Sequence changes in a nanobody against a Rap1a immunity protein domain-containing protein

The target is a Rap1a immunity protein domain-containing protein from Sphingomonadales, and the sequence may be a single domain of it.

Target sequence, numbered from its first residue: MKLKVLIVLAALMGSSNLPASASDTPRFDGKALLQQCDSAEPLIAMSCWSFITGVLEGSLATSAAREEKPIICLPEVYSQRMIRDSVLAWIRLNEQYQPLSSGPLVTQAMRRQFPCNSD

Starting nanobody, numbered sequentially along the chain: QVQLVESGGGLVQAGGSLRLSCVVSGSIFSVVDAGWYRQAPGKQRELVAAIFEGDLPEYVDSVKGRFTISKDNAKKTVYLQMNSLKPEDTADYFCNLLLGRPEPENVWGQGTQVTVSS

Structure prediction before any mutation:
């Protein structure tokens, strides 16, 4: 219930916004994300991909809307599979951060795997 | 050669506050990430808060809104401000630095005990 429902509920909670103040709703952390990504159930595994893509696109859109330099710089040639696999590899390697919420965690993984040049 | 010394722990009543400090000594302050962890008796060490490159703090849900991690690069010090303390916050608290170059390396302090009485 915790992991599978949380990804589905995150989409549903976006539409319902049930307990805006309810902190007893389980947070979608990095452990939960990895369990989705490792699921044999295709709909659950696809939720992992969609979440990672959403974090990426949200970061890029926010930087563009604020007219700020992006914090994630993709290479000229990439695939969504490459992005997903790189992000997950970093998260698996850095188990100590897996208790963090998945949005910030995926963002940090992307900053590490796809850094922008400092200039 | 990098060493971390935590301080600021102690005994406090529930609802109270403490500020932990982690002073970094040694020849290098090449930090990728810093963090505070805690270990209660019979439990594994768990993350409490991390501060990522760019001074971006993140917290586990159990402390969010009550604890604040920060750092002062000039003083080579990482802080954890703990407010609204609960008995379940009782643990040994450890500072961690993840040194980023040439290879990431975790450096740990020896810890400071925090005891929250009900």

Every structure and every binding effect described here is computed, not measured, and would need experiments to confirm it.

The first mutant carries F52H. Phe52 sits in CDR2 of the nanobody, and in the starting design its ring lies against Tyr97, Leu100 and Gln108 of the target. With histidine in its place, the binder is predicted to bind the target far less readily. The model doesn't settle on a reliable placement for this mutant, so there are no new contacts to read. A likely reason is polarity: histidine is still aromatic, but it is smaller and more polar than phenylalanine, and so a poorer partner for Tyr97 and Leu100. The starting design remains the baseline.

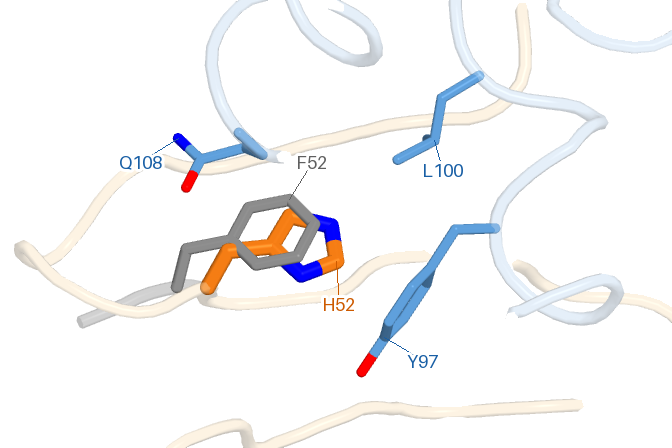
Close-up of F52H placed on the earlier design's pose, with the old side chain in gray, the new one in orange and target residues Tyr97, Leu100 and Gln108 in blue. Only one of the repeated predictions is pictured each time, with dashes for its possible hydrogen bonds; the text counts only contacts that most of the models share.

The next mutant combines D33Q in CDR1 with E58R in CDR2. In the baseline, Asp33 hydrogen-bonds to the target's Tyr97 and forms a salt bridge with its Arg112, while Glu58 rests against Leu100 and Pro104. Per the model, the pair of changes probably lowers affinity for the target by a wide margin. Again the predicted pose is too uncertain to show what the new side chains do. D33Q removes the negative charge that pairs with Arg112, which may well hurt, but E58R reverses a charge at the same time, and the result can't be divided between them. The baseline stays as it was.

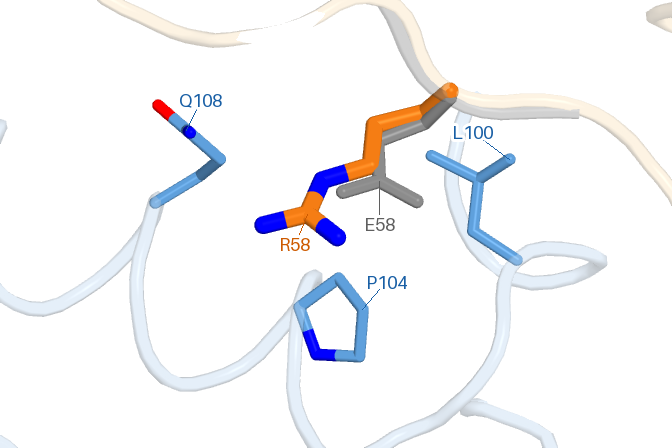
Close-up of E58R placed on the earlier design's pose, with target residues Leu100, Pro104 and Gln108.

F52Y and E53L come together in the next mutant, side by side in CDR2. Phe52 has the contacts already described. Glu53 forms a salt bridge with the target's Arg112, and its backbone hydrogen-bonds to Arg111. The predicted outcome of F52Y with E53L is a large loss of binding to the target. No trustworthy pose comes out, so the new contacts are unknown. Leucine can't carry the charge that Glu53 offers to Arg112, and that is a plausible part of the loss. Tyrosine also adds a polar hydroxyl to the ring at 52, and its share can't be separated. The starting design is still the baseline.

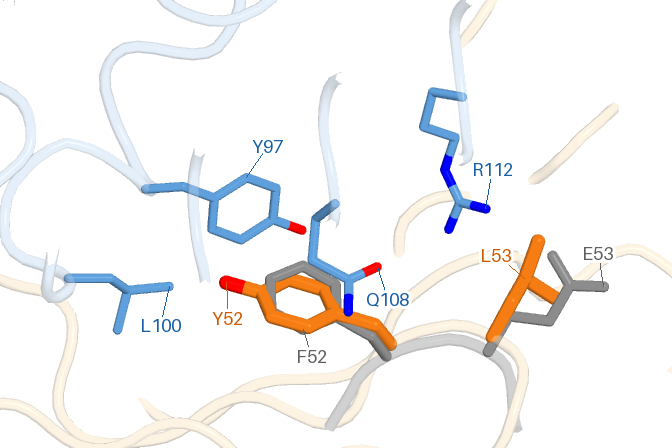
Close-up of F52Y and E53L placed on the earlier design's pose, with target residues Tyr97, Leu100, Gln108 and Arg112.

The next change is L98N, in CDR3. Leu98 has only marginal contact with the target's Tyr97. With asparagine there, the binder is predicted to bind the target much more readily. Asn98 now hydrogen-bonds to Tyr97, something a leucine side chain cannot do, and this is the likeliest source of the gain. The rest of CDR3 shifts too: the backbone of Pro102 hydrogen-bonds to the target's Asn94, Glu103 settles against Leu93, and Arg101 comes close to Arg112, a like charge. Asp33 gives up its hydrogen bond to Tyr97 but keeps its salt bridge with Arg112. L98N is carried forward, and this mutant is the new baseline.

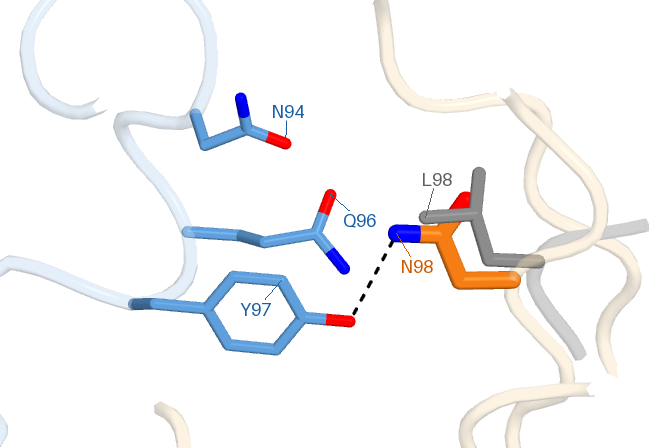
Close-up of L98N, with target residues Asn94, Gln96 and Tyr97.

V32G follows, in CDR1. Val32 makes no lasting contact with the target. Per the model, V32G probably does not alter affinity for the target. Gly32 makes no lasting contact either, which fits a side chain that isn't part of the interface. The change is not carried forward.

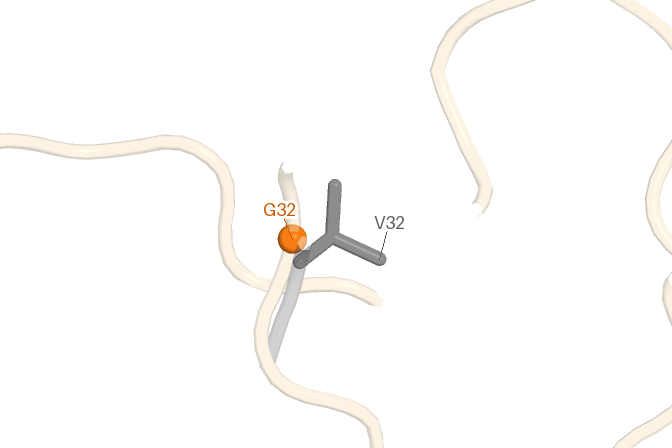
Close-up of V32G, where no target residue is close enough to be drawn.

The next mutant pairs D33A with E58R. In the current baseline Asp33 forms its salt bridge with the target's Arg112, and Glu58 lies against Leu100 and Pro104. The predicted outcome of D33A with E58R is a large loss of binding to the target. The pose is not reliable enough to describe. Alanine is small and uncharged, so it can't replace the salt bridge, but E58R is present here as it was beside D33Q, and neither mutant shows which position matters more. The baseline is unchanged.

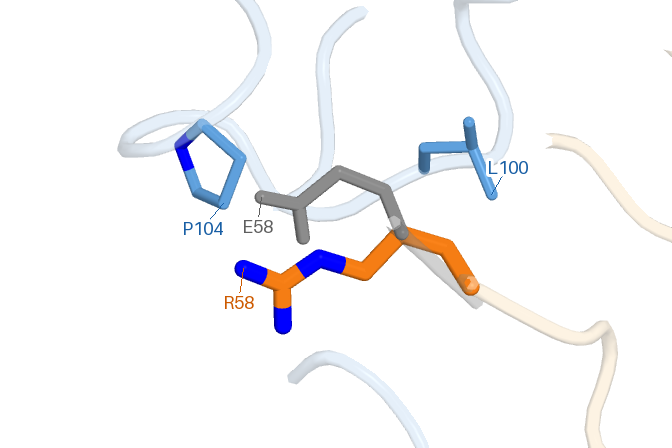
Close-up of E58R, with target residues Leu100 and Pro104.

P104E is a single change in CDR3. The binder's Pro104 sits against Leu93 and Asn94 of the target. With glutamate there, the binder is predicted to bind the target far less readily. This is a surprise from the contacts alone, because Glu104 hydrogen-bonds to Trp90, forms a salt bridge with Arg112 and touches Leu93. Other contacts do go: Tyr37 loses its hydrogen bond to Gln96, and Leu56 no longer reaches Arg111. One possible reason is charge, since Asp33 already pairs with Arg112 in this baseline and a second acid brings two negative charges to the same arginine. The contacts don't settle it. Pro104 stays.

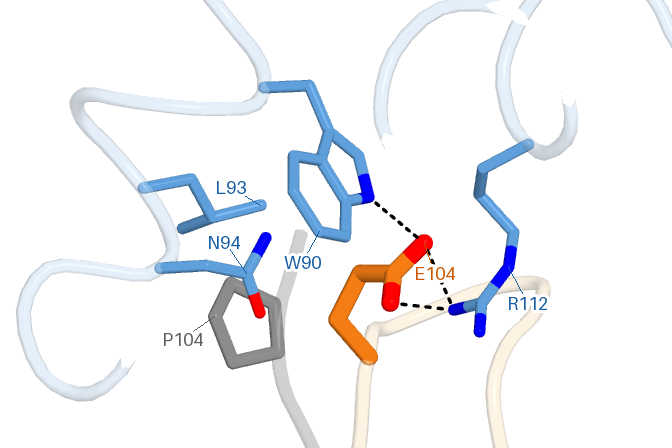
Close-up of P104E with the old binder laid onto the new pose, and target residues Trp90, Leu93, Asn94 and Arg112.

Next come E58W in CDR2 and N106R in CDR3. Glu58 lies against the target's Leu100 and Pro104, and Asn106 hydrogen-bonds to Gln96. Per the model, the two changes together probably lower affinity for the target substantially. No dependable pose is available. Both replacements are much larger than the residues they replace, so crowding is a fair guess, but nothing here shows which one does the harm. The baseline holds.

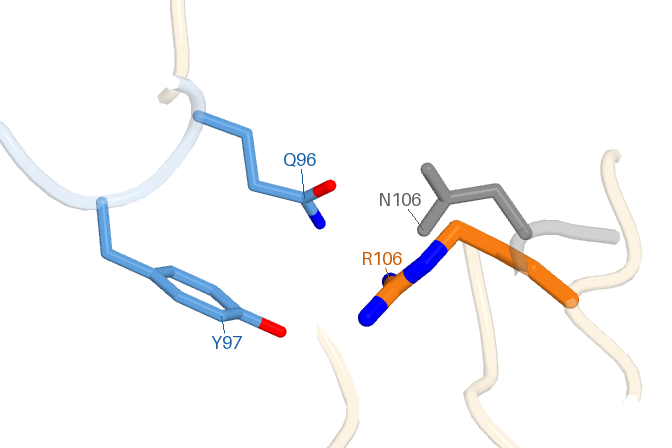
Close-up of N106R placed on the earlier design's pose, with target residues Gln96 and Tyr97.

A50L and E103M are tried together, the first in CDR2 and the second in CDR3. Ala50 touches the target's Tyr97, and Glu103 touches Leu93. The predicted outcome of A50L with E103M is a large loss of binding to the target. Leu50 still meets Tyr97, but Met103 finds no lasting contact. Around them, Asp33 trades its salt bridge with Arg112 for contact with Tyr97, Leu47 moves off Tyr97, and the backbone of Glu53 loses its hydrogen bond to Arg111, while Asp55 gains a salt bridge with that arginine. The bulkier leucine may be pushing its neighbors out of place, though E103M could contribute as well. Neither change is kept.

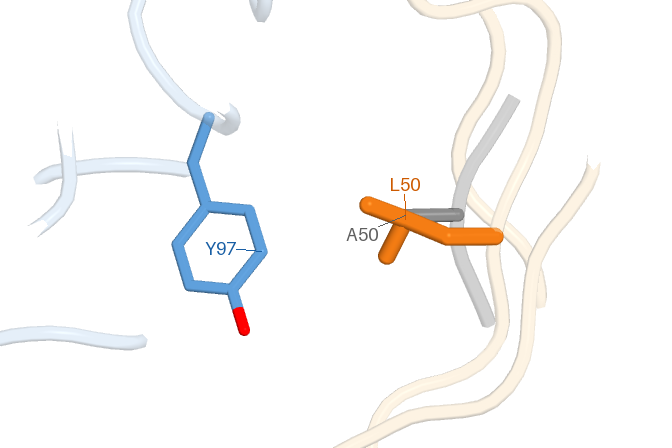
Close-up of A50L, with target residue Tyr97.

The next mutant has V32G again, now with D33I beside it in CDR1. Val32 has no lasting contact, and Asp33 holds the salt bridge with the target's Arg112. With both changes, the binder is predicted to bind the target more readily. Ile33 gives up the salt bridge and instead nestles among Trp90, Tyr97, Gln108 and Arg112. Phe52 also extends its contacts to Pro104 and Leu105 of the target. V32G alone made no real difference in this same baseline, so D33I probably accounts for most of the gain, perhaps because a greasy side chain suits the space beside Trp90 and Tyr97. The two may still depend on each other. Both are carried forward in a new baseline.

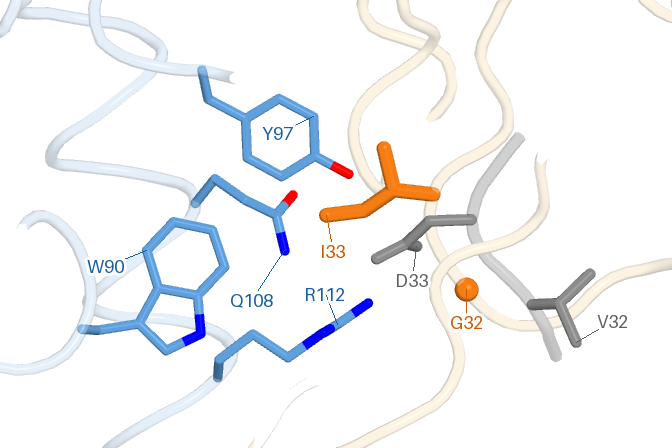
Close-up of D33I and V32G, with target residues Trp90, Tyr97, Gln108 and Arg112.

P104E returns in this new setting, together with L56I in CDR2. Leu56 lies against the target's Pro104, and the binder's own Pro104 now has no lasting contact. Per the model, the pair probably boosts affinity for the target. Ile56 keeps the same contact as leucine. Glu104 hydrogen-bonds to Trp90, rests against it, and forms a salt bridge with Arg112. With Asp33 gone, Glu104 no longer shares that arginine with an acid at 33, which may be why it is tolerated now. L56I came along too, so its part in the gain is unknown. Both changes join the baseline.

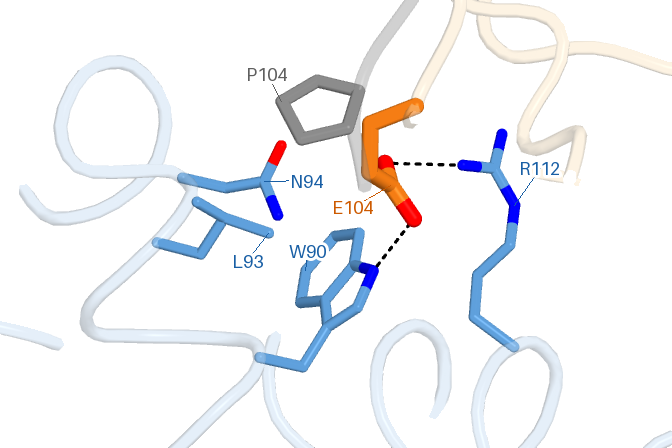
Close-up of P104E, with target residues Trp90, Leu93, Asn94 and Arg112.

I33Y is the next single change. Ile33 sits among the target's Trp90, Tyr97, Gln108 and Arg112. The predicted outcome of I33Y is a large loss of binding to the target. The model gives no reliable pose. Tyrosine is larger than isoleucine and brings a polar hydroxyl, so it may simply not fit the space that isoleucine fills. Ile33 stays.

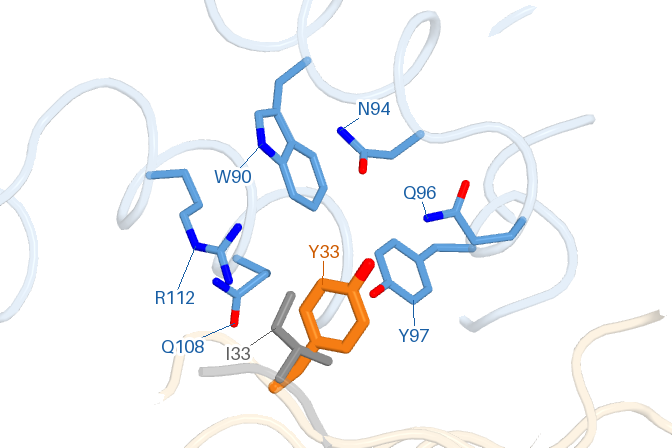
Close-up of I33Y placed on the earlier design's pose, with target residues Trp90, Asn94, Gln96, Tyr97, Gln108 and Arg112.

N98T and E104P come together in CDR3. In the baseline, Asn98 hydrogen-bonds through its side chain to the target's Tyr97 and Arg112, and through its backbone to Arg112. Glu104 has its hydrogen bond to Trp90 and its salt bridge with Arg112. With both changed, the binder is predicted to bind the target less readily. Thr98 keeps the hydrogen bond to Tyr97 and the backbone one to Arg112, but not the side-chain bond to Arg112. Pro104 goes back to touching Leu93 and Asn94. Further off, Glu58 loses its hydrogen bonds to Ser101. The missing negative charge at 104 is a likely factor, but the threonine can't be excluded. The baseline is kept.

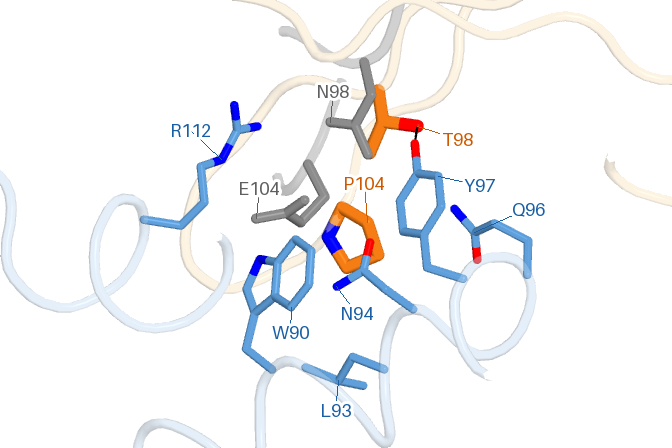
Close-up of N98T and E104P, with target residues Trp90, Leu93, Asn94, Gln96, Tyr97 and Arg112.

The next mutant has G54R and Y59T, both in CDR2. Gly54 only grazes the target's Arg111, and the backbone of Tyr59 hydrogen-bonds to Arg27. Per the model, the pair probably lowers affinity for the target. Arg54 does find a salt bridge with Glu68 and contact with Ile71, and Thr59 keeps the backbone bond. But Arg54 also lies close to Arg111, and repulsion between like charges may outweigh what it gains. Neither change is carried forward.

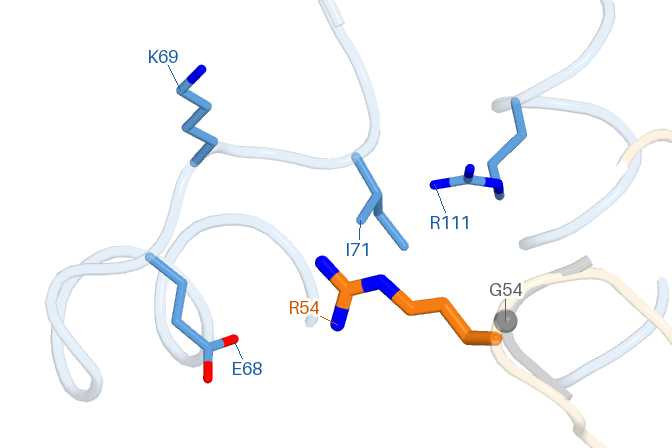
Close-up of G54R, with target residues Glu68, Lys69, Ile71 and Arg111.

G54R appears again, this time with Y59L. The old residues have the same contacts as before. The predicted outcome of G54R with Y59L is a loss of binding to the target. Arg54 now presses against Arg111, again with like charges close together, and it has no salt bridge with Glu68. Leu59 loses the backbone hydrogen bond to Arg27. G54R is common to both losing mutants, which puts suspicion on it, but it never appears without a change at 59. The baseline stands.

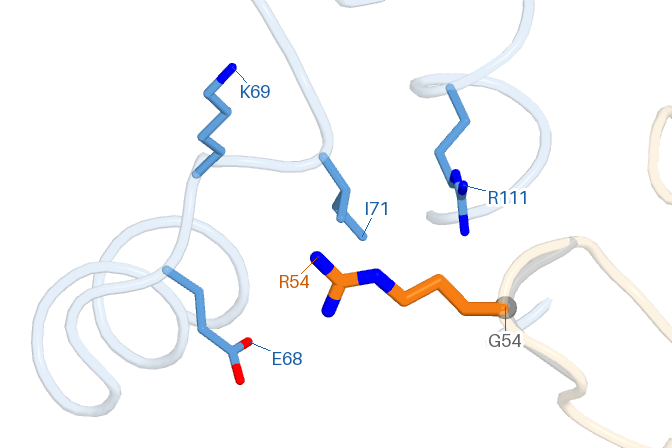
Close-up of G54R, with target residues Glu68, Lys69, Ile71 and Arg111.

The last mutant is E53S. In the baseline, Glu53 forms a salt bridge with the target's Arg112, lies against Gln108 and Arg111, and hydrogen-bonds to Gln108 through both side chain and backbone. With serine, the binder is predicted to bind the target far less readily. Ser53 keeps the hydrogen bonds to Gln108 and adds a backbone one to Arg111, but the salt bridge with Arg112 is gone, and Glu58 loses its own with Arg27. The loss of negative charge beside these arginines is the likeliest reason. Glu53 stays.

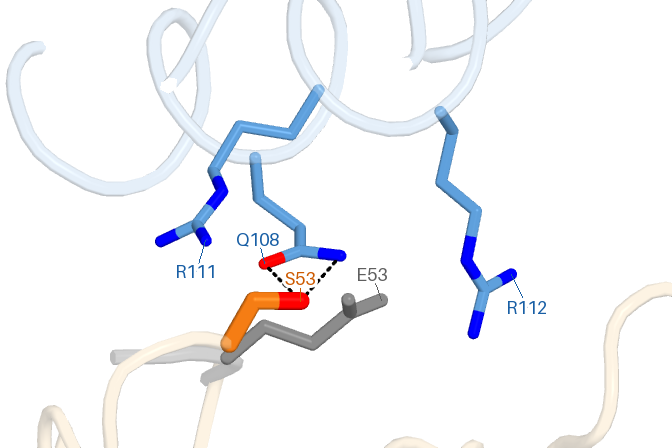
Close-up of E53S, with target residues Gln108, Arg111 and Arg112.

The best design overall is therefore the starting nanobody with V32G, D33I, L56I, L98N and P104E, and its predicted improvement over the start is large.

Final sequence: QVQLVESGGGLVQAGGSLRLSCVVSGSIFSVGIAGWYRQAPGKQRELVAAIFEGDIPEYVDSVKGRFTISKDNAKKTVYLQMNSLKPEDTADYFCNLNLGRPEEENVWGQGTQVTVSS

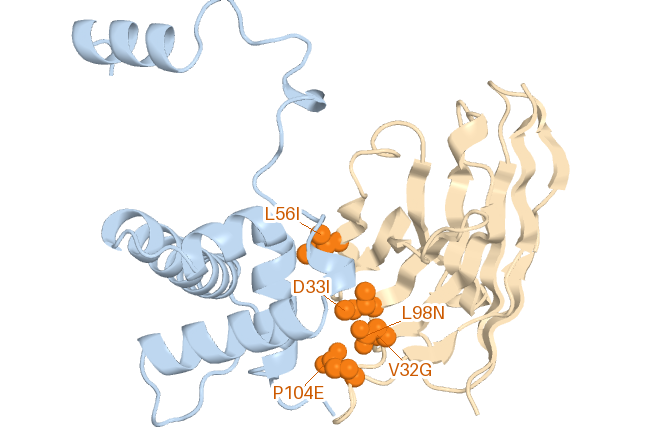
The whole final complex, with the target in pale blue, the binder in pale orange, and the side chains that differ from the start shown as orange spheres.

Taken together, the predictions favor a binder that meets this target with a greasy center and acids placed for its arginines. At position 52 they favor phenylalanine, set against Tyr97, Leu100 and Gln108; histidine does badly alone, and tyrosine does badly alongside E53L. At 33 they favor isoleucine beside Trp90 and Tyr97, and tyrosine there is costly. At 53 they favor glutamate, facing Arg112: serine loses heavily on its own, and leucine does in company. At 98, asparagine is far better than leucine, most likely for its hydrogen bond to Tyr97. Threonine keeps that bond, but was only tested with E104P.

Position 104 depends on its surroundings. Glutamate there reaches Trp90 and Arg112, yet it is predicted to hurt while Asp33 is present and to help, together with L56I, once isoleucine is at 33. Glu58 is best left alone, since every mutant that replaces it does much worse, though always with a second change. In the final design it pairs with Arg27 and hydrogen-bonds to Ser101. Arginine at 54, near Arg111, is better avoided, with the caution that position 59 changed each time. Bulk at 50 is also suspect, though it was tested only with E103M. Position 32 seems free to vary, at least between valine and glycine.